# Fitting a helical minibinder to a lipoyl-binding domain

A methionine sits on an exposed turn of our target, a bacterial lipoyl-binding domain-containing protein, right beside the lysine that carries lipoate in such domains.

The target sequence is: MSGDGRVKAPIPGIVTQIFVQVGDAVTLGQPLLILEAMKMENQIRAPRDGTLASVNVSAGEGVTLGQLLVELA

The starting minibinder has 72 residues: DDDDDDDIREILGQFFDTVRRNYRRLPRRERRSFRREGLRSLRRFLRDNDDDDISRYERRRFVRRFRRLFRD

Computed backbone of the complex, before any changes:
């Protein structure tokens, strides 16, 4: 997956950790956050190189399938 | 800015991949509840995003595909 830099939840769950903040440079495949679904951790990774433009969720927040998590510039 | 149809199929592809990976790692007794929650999430997502080119036929195919993930 690559494209417009919008990274959306691939499964509903709870955000447990966020590793990045606005302005961070990231590389393809770099872990951005952890999404816990049914007691299993899913690492959400950067779909391309880029710079973090927004973080649209907070640690502890529940998210639904397809919800915007972060956006790369 | 909600041309949702391209994003919808991409999200569903990632959903199926994620479900497949997680299912293989689950203890057997948690697989039924995981499947139930996954199907519920898929149906909700399809209902919330059915205003684009996702027909009722295509919706049924996605649900059928989801169920096939658990037939091994």
């Amino acid at each position: 997956m690559s494209g417009d830099g919008r990274v959306k939840a691939p499964i509903p769950g709870i955000v447990t950790q966020i590793f990045v903040q606005v302005g961070d440079a990231v590389t393809l495949g770099q872990p951005l956050l952890i999404l816990e679904a049914m007691k299993m951790e899913n690492q959400i990774r950067a779909p391309r190189d880029g710079t973090l433009a927004s973080v649209n969720v907070s640690a502890g927040e529940g998210v639904t399938l397809g919800q915007l998590l972060v956006e790369l510039a | 800015d909600d041309d949702d149809d391209d994003d919808i199929r991409e999200i569903l592809g990632q959903f199926f991949d994620t479900v497949r990976r997680n299912y293989r790692r689950l203890p057997r007794r948690e697989r039924r509840s995981f499947r139930r929650e996954g199907l519920r999430s898929l149906r909700r997502f399809l209902r919330d995003n059915d205003d684009d080119d996702i027909s009722r036929y295509e919706r049924r195919r996605f649900v059928r595909r989801f169920r096939r993930l658990f037939r091994d």

All structures and outcomes here come from computation, and none from experiment. Each candidate is made from the best design so far, the template, and compared with it.

## The helices over the target's loops

The first candidate changes Asp1 to Glu and Phe15 to Ile. Binder Asp1 has no steady contact, while Phe15, in helix 1, rests on target Pro10 and Leu65. The result is a far poorer predicted binder, with no reliable placement on the target. Losing the aromatic ring may leave a gap, though neither substitution is tested alone.

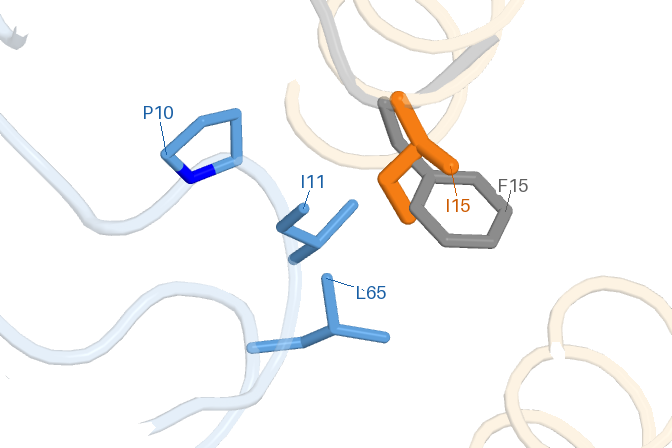
Phe15 to Ile near target Pro10, Ile11 and Leu65, with the old side chain gray, the new one orange and target residues blue. Here and below, any dashes link polar atoms that lie close in one sampled model; the text follows the consensus of the predictions, so the two can differ.

Next come Glu10 to Arg and Ile11 to Ala. Binder Glu10 grazes target Ser2, and binder Ile11 nestles against target Lys8, Leu65 and Gly66. The pair is computed to be strongly unfavorable, leaving the binding mode uncertain. Alanine may be too small to fill the space, and the charge reversal could also contribute.

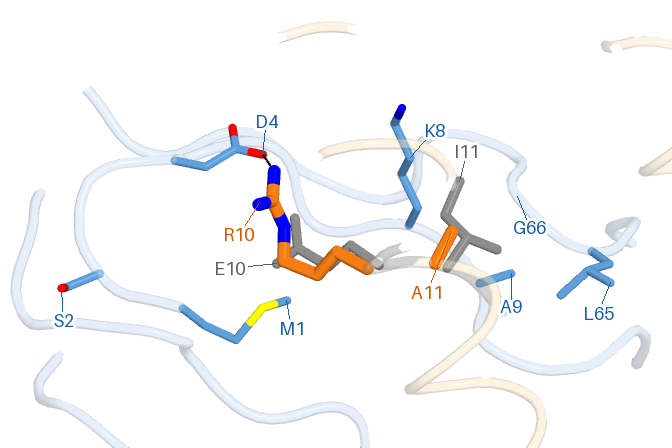
Ile11 to Ala and Glu10 to Arg near target Ser2, Lys8, Leu65 and Gly66.

In helix 2, Glu30 to Met and Ser33 to Leu replace two residues that only brush target Met38. The score is essentially unchanged, and the template stays. Met30 skims target Lys39, Leu33 finds no steady partner, and binder Phe15 leaves target Pro10. Nonpolar groups probably gain little where they are hardly buried.

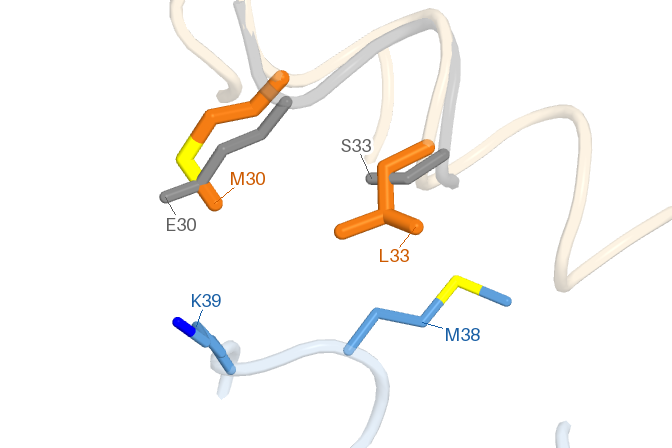
Glu30 to Met and Ser33 to Leu near target Met38 and Lys39.

Ile11 to Glu and Ser41 to Leu alter the binder's contacts with target Lys8, Leu65 and Gly66 and with target Pro12, respectively. This candidate is far inferior by the score and yields no trustworthy complex. Burying a charge against Leu65 could be costly, or the new leucine could crowd Pro12.

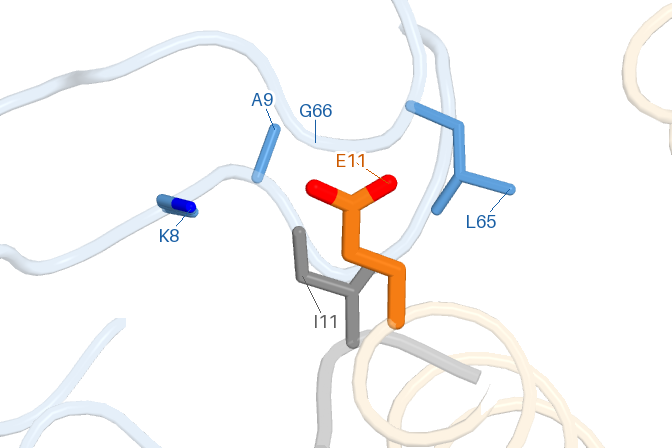
Ile11 to Glu near target Lys8, Leu65 and Gly66.

## Helix 1 from Met40 to the target's N-terminus

Phe15 to Ile returns, now with Arg25 to Asp. The binder's phenylalanine covers target Pro10 and Leu65, and its arginine lies along target Met40. Predicted binding is far poorer, with no dependable model of the complex. Both candidates lacking the ring fare alike, which suggests that it matters.

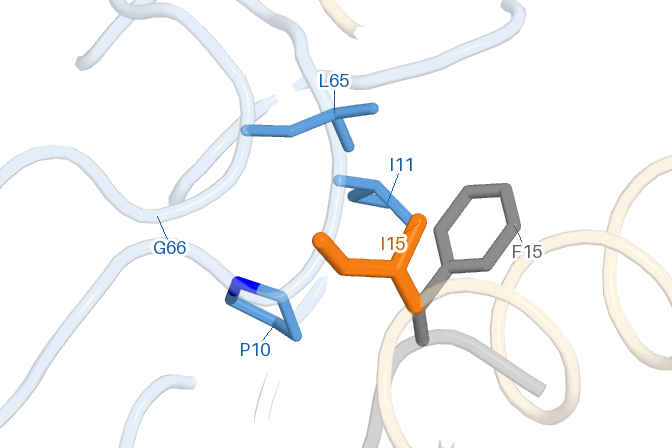
Phe15 to Ile near target Pro10, Ile11, Leu65 and Gly66.

Asn22 to His and Arg25 to Leu change two binder residues resting on target Met40, with Asn22 also hydrogen bonding to target Asn42. The combination is computed to be unfavorable. Both replacements still reach Met40, but histidine meets Asn42 without the hydrogen bond. Binder Asp7 also loses its salt bridge to target Lys8, and Phe15 trades target Pro10 for target Ile11. The lost polar pairings may explain the decline.

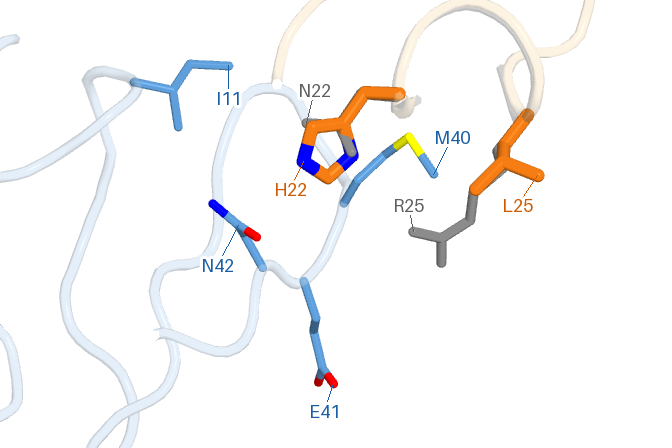
Asn22 to His and Arg25 to Leu near target Met40 and Asn42.

Another candidate combines Gln14 to Met with Phe66 to Leu. Binder Gln14 lightly contacts target Lys8 and Pro10, while Phe66, in helix 3, has no steady target contact. This is a better predicted binder and becomes the template. Met14 settles onto Pro10 as binder Phe15 leaves it, binder Asp7 gains a salt bridge to target Arg6, and Leu66 stays out of the interface. Nonpolar methionine plausibly suits the proline ring better than an amide does, although Leu66 could act indirectly.

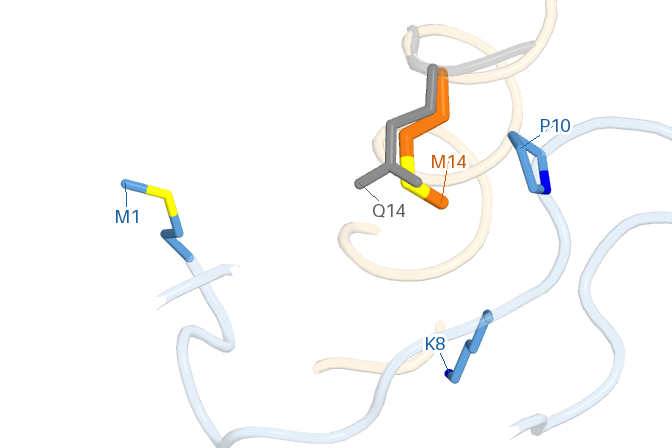
Gln14 to Met near target Met1, Lys8 and Pro10.

Asp7 to Glu arrives with Ser41 to Thr. The binder's aspartate pairs with target Arg6 and Lys8, and its serine meets target Pro12. Superior by the score, this candidate takes over as template. Glu7 keeps only the Lys8 salt bridge, Thr41 reaches target Leu65 as well as Pro12, and binder Glu10 now lies against target Met1, hydrogen bonding to its backbone. Threonine's extra methyl and glutamate's longer reach may both help.

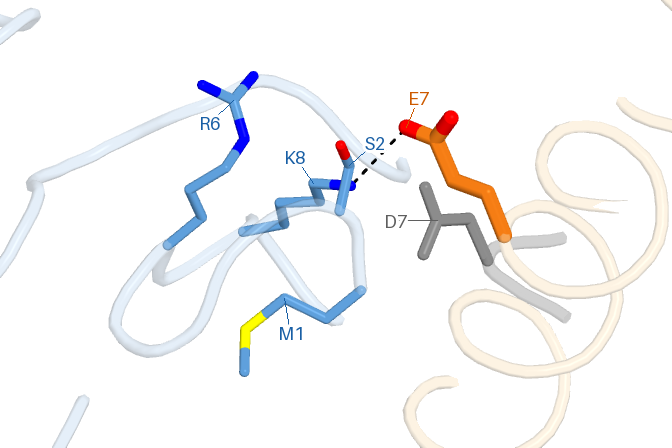
Asp7 to Glu near target Met1, Arg6 and Lys8.

## Contacts at Met1 and Met38

Glu10 to Phe and Phe34 to Ile replace the binder's link to target Met1 and a ring resting on target Met38. Together they make a poorer predicted binder. Each new side chain still touches the same partner, but the hydrogen bond is gone. That loss, or thinner coverage of Met38, could be responsible.

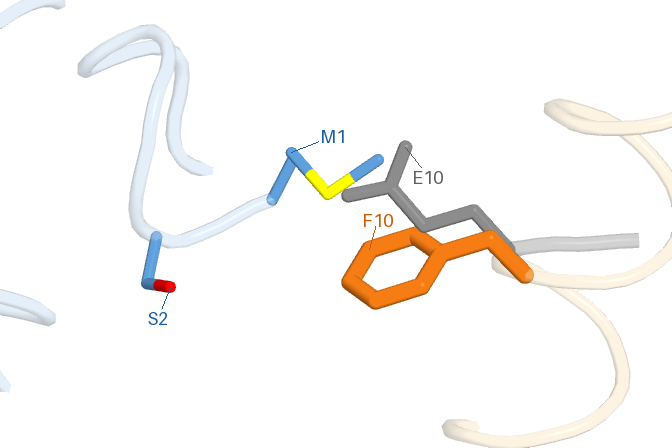
Glu10 to Phe near target Met1 and Ser2.

The same two contacts are varied by Glu10 to Asp and Phe34 to Leu. These are also computed to be unfavorable. Leu34 stays on target Met38, while Asp10 has no steady contact. Aspartate keeps the charge but seems too short to reach the target backbone, and the missing ring remains another possible cause.

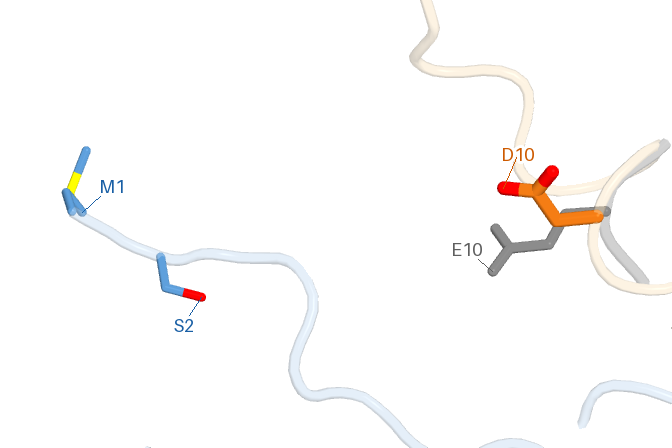
Glu10 to Asp near target Met1 and Ser2.

## Around target Leu65

Ile11 to Phe and Ser33 to Asn change the binder side chain seated on target Lys8, Leu65 and Gly66 and one that skims target Met38. The candidate is far inferior by the score, and its placement is unreliable. The ring may be too bulky for the space isoleucine occupies.

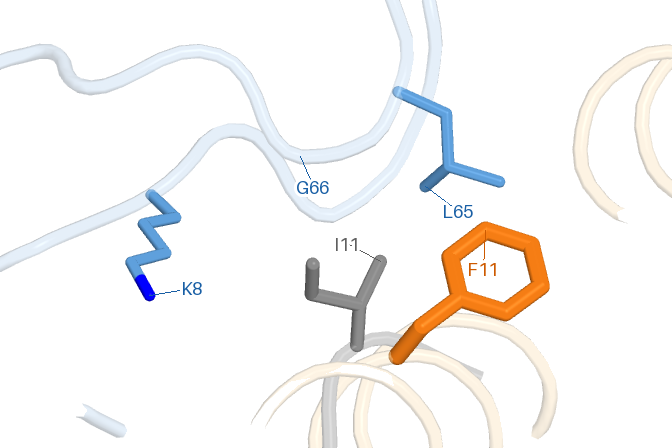
Ile11 to Phe, laid onto the template's pose, near target Lys8, Leu65 and Gly66.

Next are Thr18 to Ile and Phe45 to Leu. Binder Thr18 sits against target Pro10 and Ile11, and Phe45 against target Leu65. This pair is computed to be strongly unfavorable, and no convincing complex emerges. Crowding at position 18 and lost coverage at 45 are both plausible, but there are no reliable contacts to distinguish them.

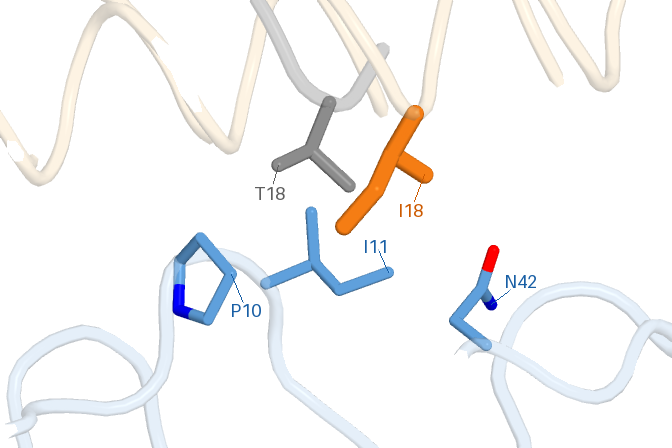
Thr18 to Ile near target Pro10, Ile11 and Asn42.

Ile11 to Val and Ser33 to Ala revisit the binder's seat on target Lys8, Leu65 and Gly66 and its glancing contact with target Met38. Predicted binding is comparable, so the template stands. Val11 keeps Leu65 and Gly66 but lets go of Lys8, and Ala33 still grazes Met38. Unlike alanine, glutamate or phenylalanine, valine offers a branched nonpolar shape like isoleucine's, which may be what this spot needs.

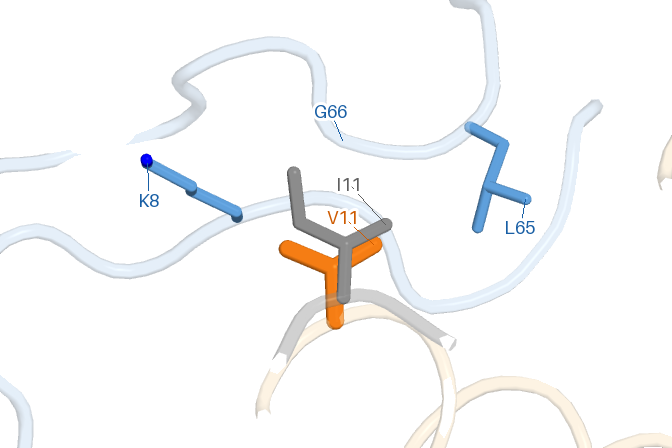
Ile11 to Val near target Lys8, Leu65 and Gly66.

## Between target Pro12 and Met38

Ser33 to Ala is now paired with Glu37 to Phe. Binder Ser33 brushes target Met38, and Glu37 lies against it. The candidate is a better predicted binder, and both substitutions enter the template. Phe37 spans target Ile11, Pro12 and Met38, while Ala33 remains marginal. The gain may come from a ring covering this nonpolar patch, though Phe37 is not tested alone.

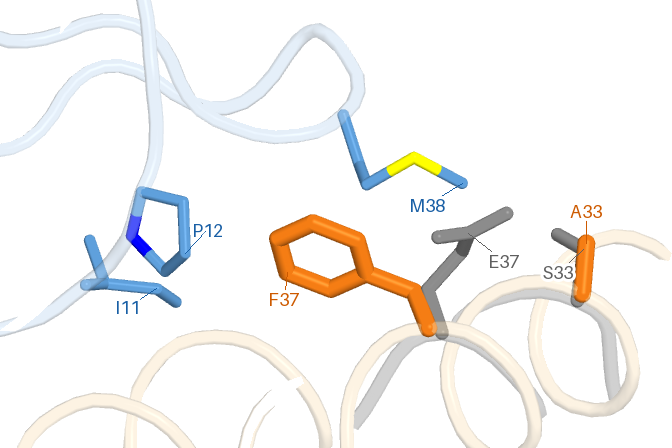
Glu37 to Phe and Ser33 to Ala near target Ile11, Pro12 and Met38.

Arg25 to Lys and Phe34 to Leu follow. In this template, binder Arg25 contacts target Met40, and Phe34 contacts target Ile11 and Met38. The result is inferior by the score. Lys25 makes no steady contact, Leu34 only grazes Met38, and binder Thr18 loses target Pro10. Keeping charge and hydrophobicity apparently does not replace the broad, flat groups of the originals.

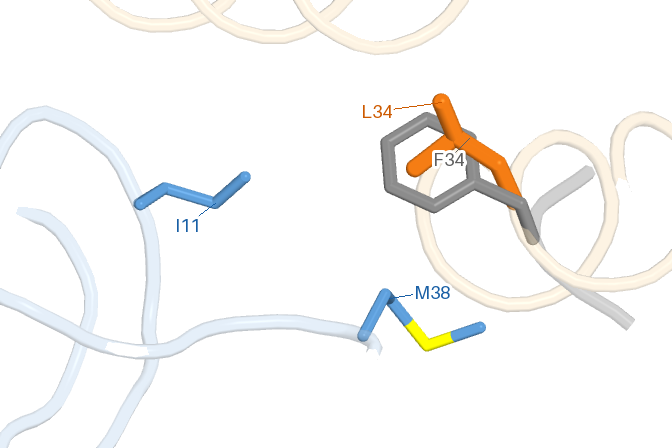
Phe34 to Leu near target Ile11 and Met38.

Ala33 to Asn and Phe37 to Val change a binder residue at the edge of target Met38 and the ring across target Ile11, Pro12 and Met38. This is a poorer predicted binder. Val37 reaches only Met38, although binder Glu7 gains packing against target Lys8. Valine is probably too small to bridge the patch.

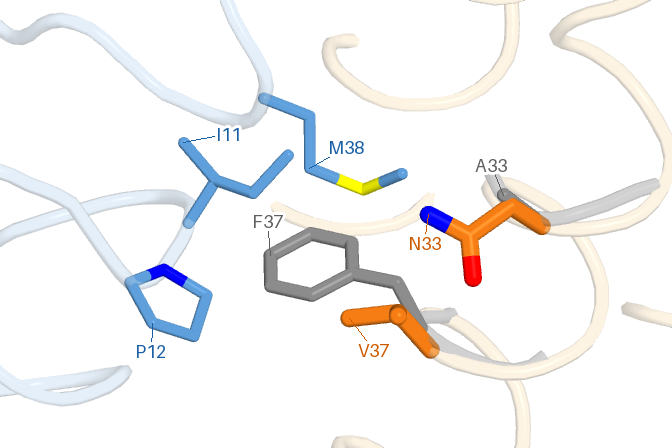
Phe37 to Val and Ala33 to Asn near target Ile11, Pro12 and Met38.

## The whole interface

The best design overall is: DDDDDDEIREILGMFFDTVRRNYRRLPRRERRAFRRFGLRTLRRFLRDNDDDDISRYERRRFVRRLRRLFRD

It carries Asp7 to Glu, Gln14 to Met, Ser33 to Ala, Glu37 to Phe, Ser41 to Thr and Phe66 to Leu. It is a far better predicted binder than the start, with a confidently modelled interface.

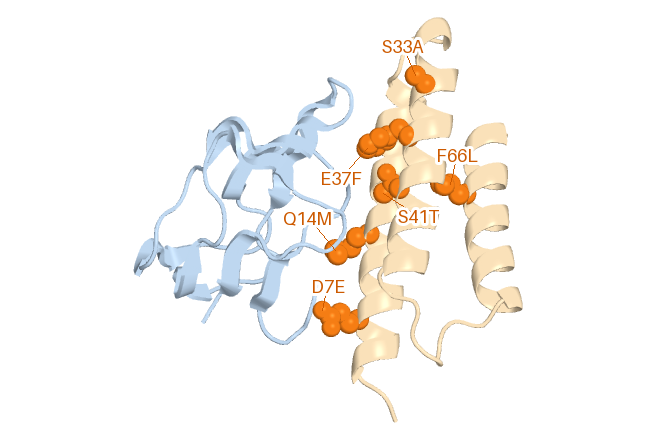
The final complex, with the target pale blue, the binder pale orange and side chains that differ from the start as orange spheres.

The predictions favor a closely fitted nonpolar center, with the caveat that every substitution was tested in a pair. On helix 1, that means isoleucine or valine at 11 against target Leu65 and Gly66, methionine at 14 on target Pro10, phenylalanine at 15 and threonine at 18. On helix 2, it means aromatic rings at 34 and 37 over the target's Ile11, Pro12 and Met38 patch, with threonine at 41 and phenylalanine at 45 on target Leu65.

At the rim, the predictions favor glutamates at 7 and 10 for target Lys8 and the Met1 backbone, asparagine at 22 for target Asn42, and arginine at 25 along target Met40. Larger nonpolar groups at 30 and 33 bring no computed gain. The changes to avoid, by these predictions, are tiny, charged or bulky residues at 11, aliphatic replacements for the interface rings, and substitutions that give up the rim's hydrogen bonds.